Antibody mutations against a bacterial MmcQ-like protein

The target was a bacterial MmcQ-like protein: MDFLSTQKYILNKHQAKEMFPSGPDMAVYKVCHKMFATLTAEGGVPRVSLKCDPDLALQLREQYPAVRPGFQMNKKHWNTIILDGSVPSAQIQRMIDHSYQLIVDNLPTADRDRLLAAKP

The starting antibody Fv, numbered sequentially along each chain: VH: QVQLKESGPGLVAPSQSLSITCTVSGFSLTKKIVNWVRQPPGKGLEWLGMISNSGLTLYNSALKSRLSISKDNSKSQVFLKMNSLHTDDTARYYCAREYDEYLDYWGQGTTLTVSS VL: DIQMTQSPASLSASVGETVTITCRASGNIFDKLAWYQQKQGKSPQLLVYYADFLADGVPSRFSGSGSGTQYSLKINSLQPEDFGSYYCQHDFTDESTFGGGTKLEIK

This is the structural model for those sequences.
Amino acid sequence: MDFLSTQKYILNKHQAKEMFPSGPDMAVYKVCHKMFATLTAEGGVPRVSLKCDPDLALQLREQYPAVRPGFQMNKKHWNTIILDGSVPSAQIQRMIDHSYQLIVDNLPTADRDRLLAAKP
Amino acid sequence: QVQLKESGPGLVAPSQSLSITCTVSGFSLTKKIVNWVRQPPGKGLEWLGMISNSGLTLYNSALKSRLSISKDNSKSQVFLKMNSLHTDDTARYYCAREYDEYLDYWGQGTTLTVSS
Amino acid sequence: DIQMTQSPASLSASVGETVTITCRASGNIFDKLAWYQQKQGKSPQLLVYYADFLADGVPSRFSGSGSGTQYSLKINSLQPEDFGSYYCQHDFTDESTFGGGTKLEIK
Repeated sequence: MDFLSTQKYILNKHQAKEMFPSGPDMAVYKVCHKMFATLTAEGGVPRVSLKCDPDLALQLREQYPAVRPGFQMNKKHWNTIILDGSVPSAQIQRMIDHSYQLIVDNLPTADRDRLLAAKP
Repeated sequence: QVQLKESGPGLVAPSQSLSITCTVSGFSLTKKIVNWVRQPPGKGLEWLGMISNSGLTLYNSALKSRLSISKDNSKSQVFLKMNSLHTDDTARYYCAREYDEYLDYWGQGTTLTVSS
Repeated sequence: DIQMTQSPASLSASVGETVTITCRASGNIFDKLAWYQQKQGKSPQLLVYYADFLADGVPSRFSGSGSGTQYSLKINSLQPEDFGSYYCQHDFTDESTFGGGTKLEIK
């Protein structure tokens, strides 16, 4: 997946909001005010950072050289994917889904209920 | 009921090593992350490091050369070892459970005094 | 590494007053900030997580706010049980750090 395809997939998550809190070079994606993804093209090759179950994060890093510990982030909870074509698009999509779901599952009950009730 | 309890030697001489045990109950070490935090007398909290559910360790960079964190999942125990103790290492030592990205349960702490 | 500057270091206040404690991060921590209360001789207890969510059982007179590099803990209508020390903590990078603490004393 390239930068634009990754961005589009992230923004298709229910109630995802894009922000640029550190300037235009890093996009931050939130659901209910909690970050679930970052996307940057700084340094030439796009990178997406995603929250991940710590055990799964280690497994993915072993399986894919382009899946690295979270760049400038908490390595126990975050992976960074270098979008160089070596990680299949379906795998990247599953990692985006996983990150989004981790955030939603850990929301306070009232916030999660409000999020689910807002579905079309 | 989630509980954490630290136990250690209480008093140790300078240049020796410390070993503190955190015994946990009410959760599995295969499912949760445990952090170590210390507090010198009359001072603030200092993060020491953590061990993840899968055994990944992260350490305070200023102390990393002297710290080792390990665990025994079957005994529900987390171990903090610190080498080359100084009197500045005198503190109350806590273990705490991490839920998501914050420390939701803390042990009562155990006091270590480093004195000749 | 991200450093946390907490202010004030100490604060005297009377019961019933409103107080505000602040934390400044040396870089953006994306709301990954918690507040802990430590009463004299006790272990720290979680008050606030993710900058503004109250932990279970915490009275509504406590509130967290802020974003980016600037965060605050506000205590409305201060009660006798609120005296003690308060610490912020970020968990955005591999090296989690605490603020220096604020000792809240009775005036």

Every structure and effect here came from comparing computed models, not from measurement.

1. We began with Y to L at light position 50, where the tyrosine lay against target K34 and hydrogen-bonded to the M35 backbone. The mutation was predicted to weaken binding. The mutant could not be placed reliably, so the lost hydrogen bond was only a possible cause.

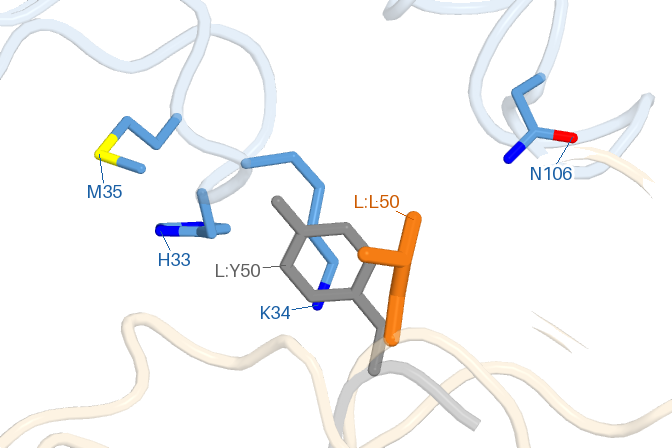
Light Y50L near target K34 and M35, with the old side chain gray, the new one orange and target residues blue. These views use one predicted model apiece and draw its polar contacts as dashes; the description keeps to bonds found in a majority of the models.

2. Next came Y to I at that same position, with T to D at light 93, which had grazed target Q72, M73 and N74. The predicted verdict was a loss. The pose was again uncertain, and neither mutation could be singled out.

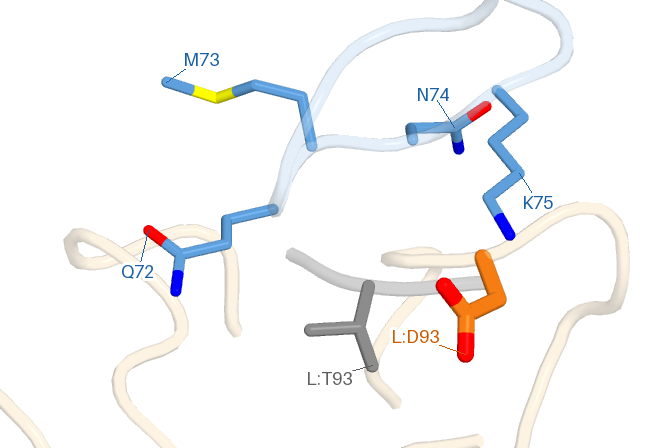
Light T93D near target Q72, M73 and N74.

3. Light Y to L at 50 returned, with Y to A at heavy 99 and E to Y at heavy 101. Y99 had hydrogen-bonded to target N106, while E101 had a salt bridge to K51 and contacts with H77 and W78. Given these mutations, we would expect diminished binding. No dependable complex emerged, and since the light mutation had already fared poorly alone, we learned little about the heavy pair.

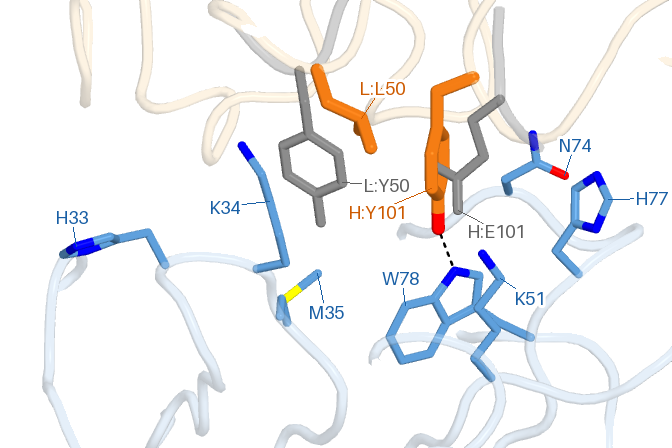
Heavy E101Y and light Y50L near target K34, K51, H77 and W78.

4. In the light chain, we tried F to T at position 30 and F to M at 53. F30 had covered target P21, M26, V28 and M35, and F53 had rested on K34 and P108. The pair weakened predicted binding. The placement was unreliable, but removing both rings plausibly cost nonpolar contact.

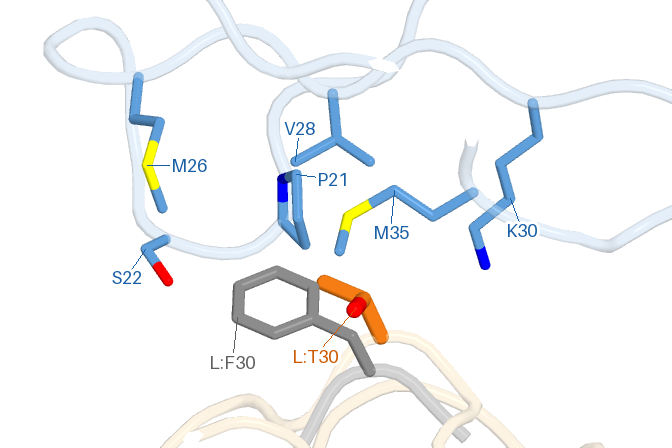
Light F30T near target P21, M26, V28 and M35.

5. Here F to L at light 30, over the same patch, accompanied N to D at heavy 53, a hydrogen-bond partner of target D55. The verdict was a computed loss. With no trustworthy pose, we could only suspect repulsion between the aspartates, poorer coverage by leucine, or both.

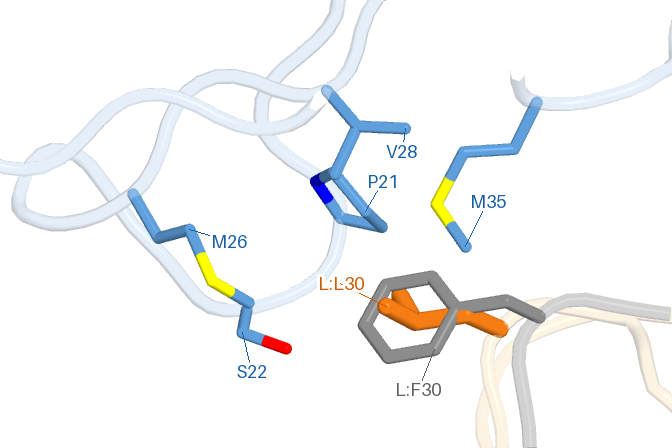
Light F30L near target P21, M26, V28 and M35.

6. This mutant carried light F to W at 30, F to N at 53 and F to S at 92. The last of these phenylalanines had lain against target M73, its backbone bonded to N74. The model would expect diminished binding. It found no convincing arrangement, perhaps because several nonpolar contacts changed at once. The parent was still the starting design.

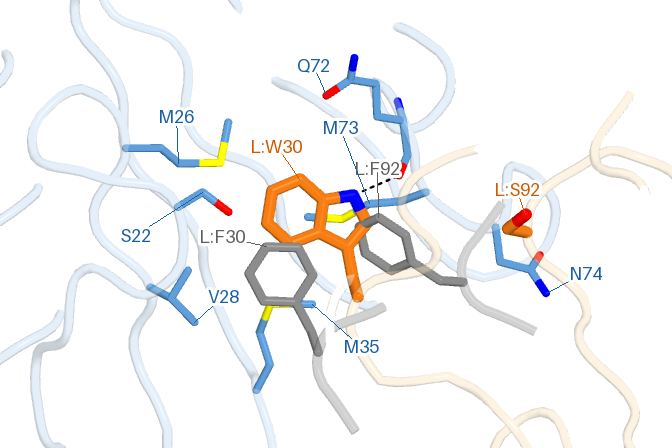
Light F30W and F92S near target M26, V28, M73 and N74.

7. We then tried K to M at light 32, where the lysine only brushed target M35 and W78. This greatly improved predicted binding, and the mutant became the parent. Methionine settled against W78, and new bonds linked heavy D100 to target N106, light D31 to target K34, and light Y50 to target K51. An uncharged side chain probably suited the tryptophan, while removing a positive charge from beside a lysine-rich surface.

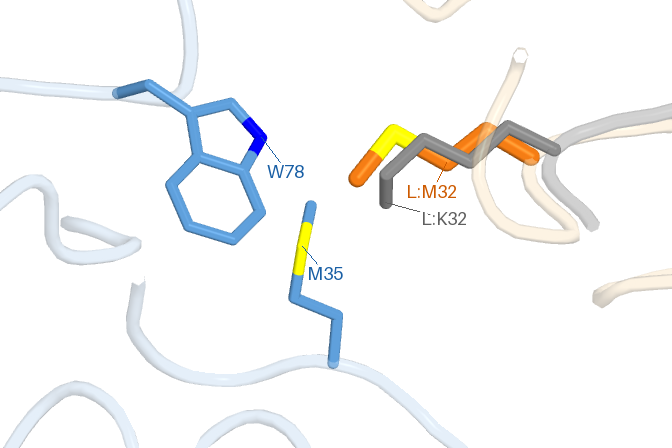
Light K32M near target M35 and W78.

8. The heavy chain received N to R at 53 and L to Y at 58. The asparagine had bonded to target D55, and the leucine had just reached K75. The predicted verdict was neutral, so the parent stayed. Arginine formed salt bridges with target D53 and D55, while tyrosine met K75 and K76. However, heavy I33, L56 and E98 lost their packing against K76, which may have offset the gains.

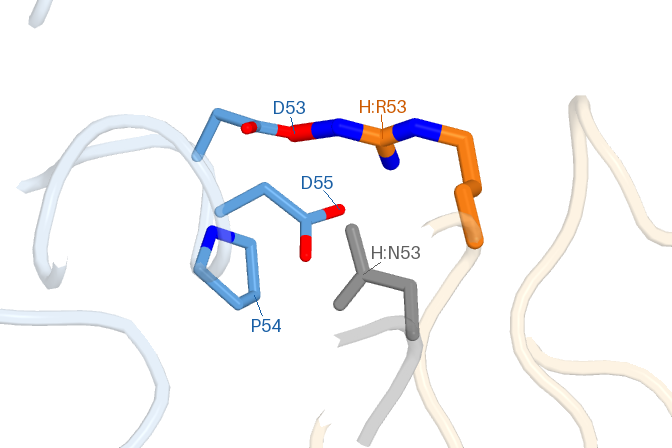
Heavy N53R near target D53, P54 and D55.

9. Next were S to N at heavy 54, Y to H at light 50 and D to N at light 94. The serine backbone had bonded to target D55, the tyrosine had contacted K34 and K51, and the aspartate had paired with K75. Given these, we would expect sharply diminished binding. The pose was doubtful, leaving the lost charge pairing as one candidate cause.

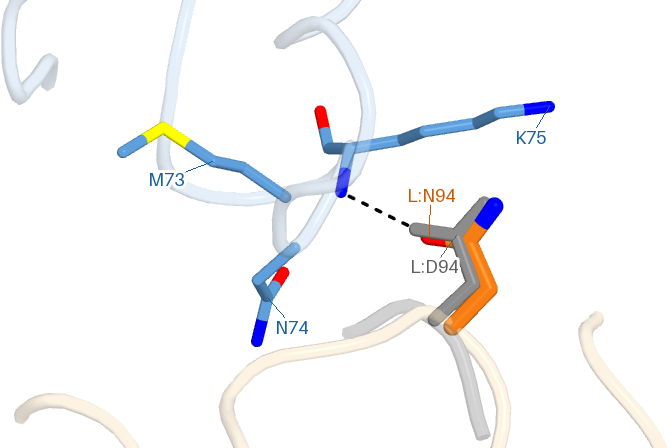
Light D94N near target N74 and K75.

10. We revisited heavy N to R at 53 and L to Y at 58, adding Y to F at heavy 99, which had hydrogen-bonded to target N106. The combination improved predicted binding and became the parent. The arginine and tyrosine made much the same contacts as in mutant 8, and F99 lay against N106. That comparison isolated the phenylalanine as the deciding mutation in this background. Perhaps the ring fitted better without a hydroxyl to accommodate.

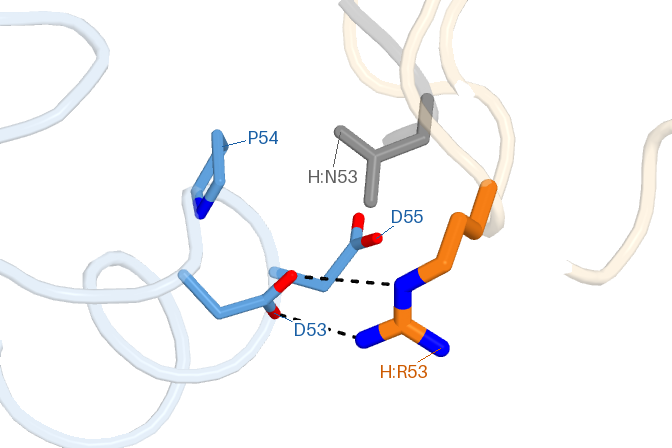
Heavy N53R near target D53, P54 and D55.

11. This mutant paired E to S at heavy 101 with E to D at light 95. E101 had formed a salt bridge with target K51 and touched H77, whereas E95 had no lasting target contact. The verdict was a predicted gain, and both were carried forward. Serine only skimmed H77, and D95 still had no steady partner. The contacts did not explain the gain, though the salt bridge appeared dispensable.

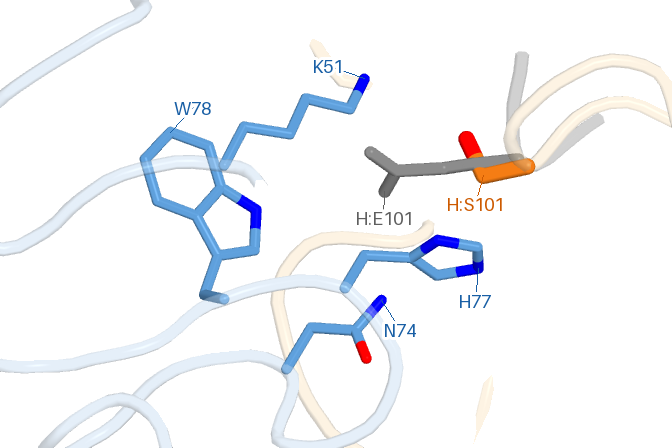
Heavy E101S near target K51 and H77.

12. We tried I to F at heavy 33, which sat against target P54, and F back to Y at heavy 99, against target N106. The model would expect greatly diminished binding. F33 still met P54, but Y99 hardly reached N106. Heavy W47 lost target K76, heavy M50 lost P54, and heavy R53 lost its backbone bond to D55. Bulk at 33 may have displaced these neighbors, or the restored hydroxyl may have interfered.

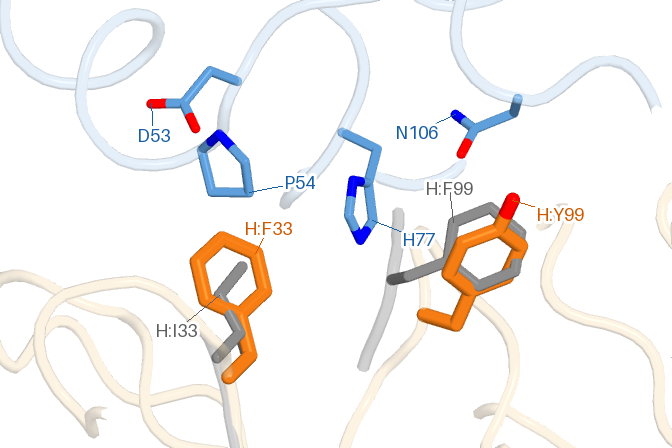
Heavy I33F and F99Y near target P54 and N106.

13. We made Y to T at light 50, where the tyrosine now contacted target K34, K51 and I103. This had essentially no effect on predicted binding, and the parent stayed. Threonine retained only the K34 contact, so the ring seemed unnecessary here. The earlier leucine and isoleucine mutants might have reflected a preference for polarity, or simply their different parent.

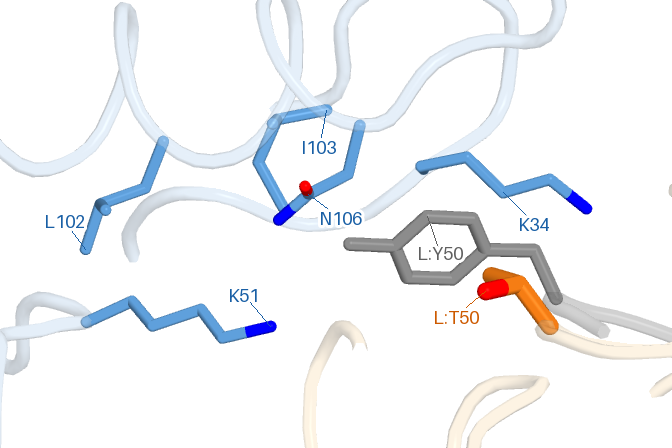
Light Y50T near target K34, K51 and I103.

14. Then came Y to R at that same light position, S to T at heavy 101 and N to L at light 28. The serine had lightly touched target H77, and the asparagine target P21. The computed verdict was a gain, making this the parent. T101 now rested against H77 and L28 against target S22. R50 kept the K34 contacts but brought a like charge near target K51. Added packing may have outweighed that repulsion, although no mutation was isolated.

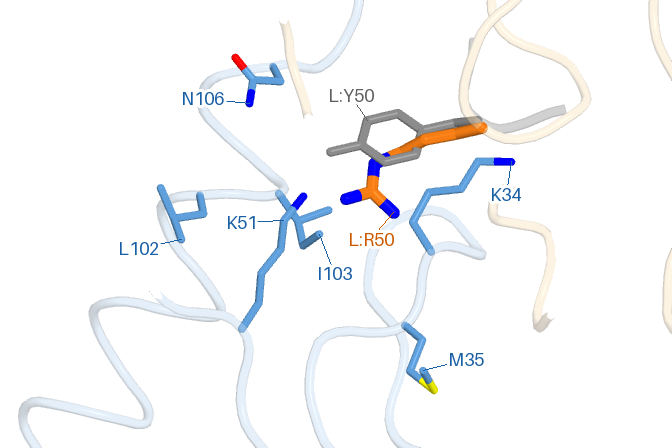
Light Y50R near target K34 and K51.

15. We combined T to R at heavy 101 with light F to P at 53 and D to E at 91. T101 had touched target H77, F53 had covered K34, L107 and P108, and D91 had bonded to N74 and K76. Given these, we would expect much diminished binding. The complex was too uncertain to interpret, though arginine might have repelled target K51, and proline might have distorted the light loop.

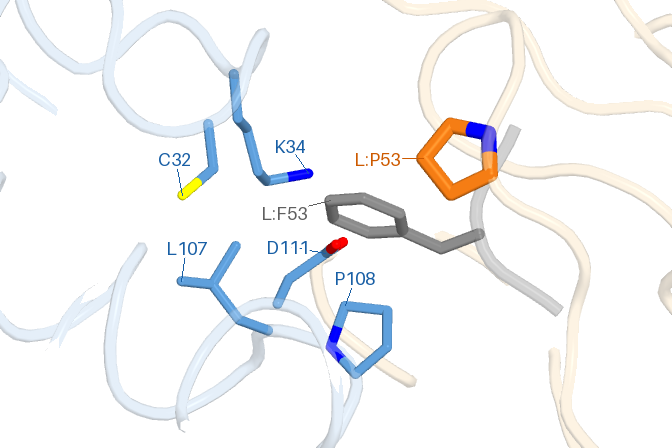
Light F53P near target K34, L107 and P108.

16. The light chain received F to I at 30, F to H at 53 and D to H at 94. These residues had met the target's M26 patch, P108 patch and K75, respectively. Together the mutations strongly weakened predicted binding. No pose was credible, but giving up both phenylalanines and a salt bridge offered a plausible reason.

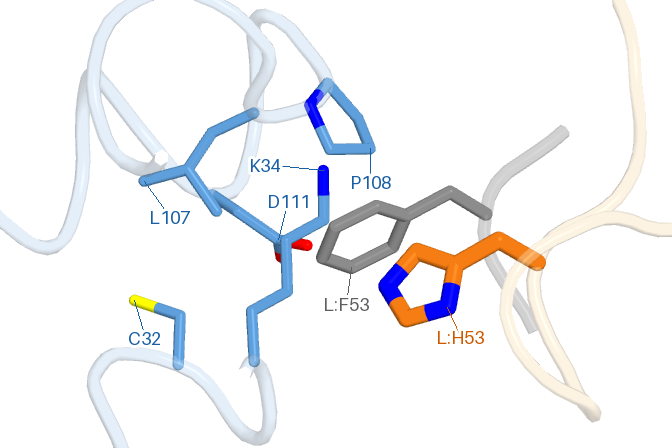
Light F53H near target K34, L107 and P108.

The best design was mutant 14, with a confidently modelled interface and predicted binding far better than the start. It carried heavy R53, Y58, F99 and T101, and light L28, M32, R50 and D95: VH: QVQLKESGPGLVAPSQSLSITCTVSGFSLTKKIVNWVRQPPGKGLEWLGMISRSGLTYYNSALKSRLSISKDNSKSQVFLKMNSLHTDDTARYYCAREFDTYLDYWGQGTTLTVSS VL: DIQMTQSPASLSASVGETVTITCRASGLIFDMLAWYQQKQGKSPQLLVYRADFLADGVPSRFSGSGSGTQYSLKINSLQPEDFGSYYCQHDFTDDSTFGGGTKLEIK

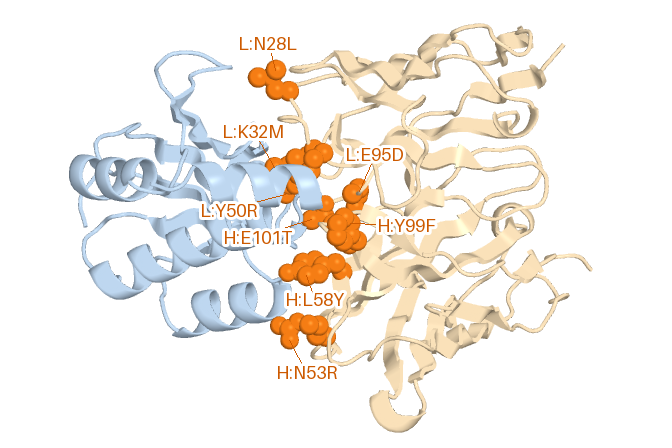
The final complex, with the target pale blue, the binder pale orange and side chains differing from the start as orange spheres.

So what did this target want? The predictions favored nonpolar coverage: methionine at light 32 against target W78, the clearest single gain, and phenylalanine at heavy 99 against target N106. They also favored keeping light F30 over the target's P21, M26, V28 and M35, light F53 over K34, L107 and P108, and light F92 on M73, although those rings were only ever replaced alongside other mutations.

Around these patches, the models paired opposite charges: heavy D100 with target K51, light D52 with K34, light D91 with K76, light D94 with K75, and heavy R53 with the target's D53 and D55. Heavy 101 did well with a small polar side chain beside target H77, and light 50 tolerated tyrosine, threonine or arginine.

The predictions argued against lysine at light 32 and, in the starting background, leucine at light 50. More tentatively, they discouraged bulk at heavy 33 or 101, an acid at heavy 53, and removing the acid at light 94.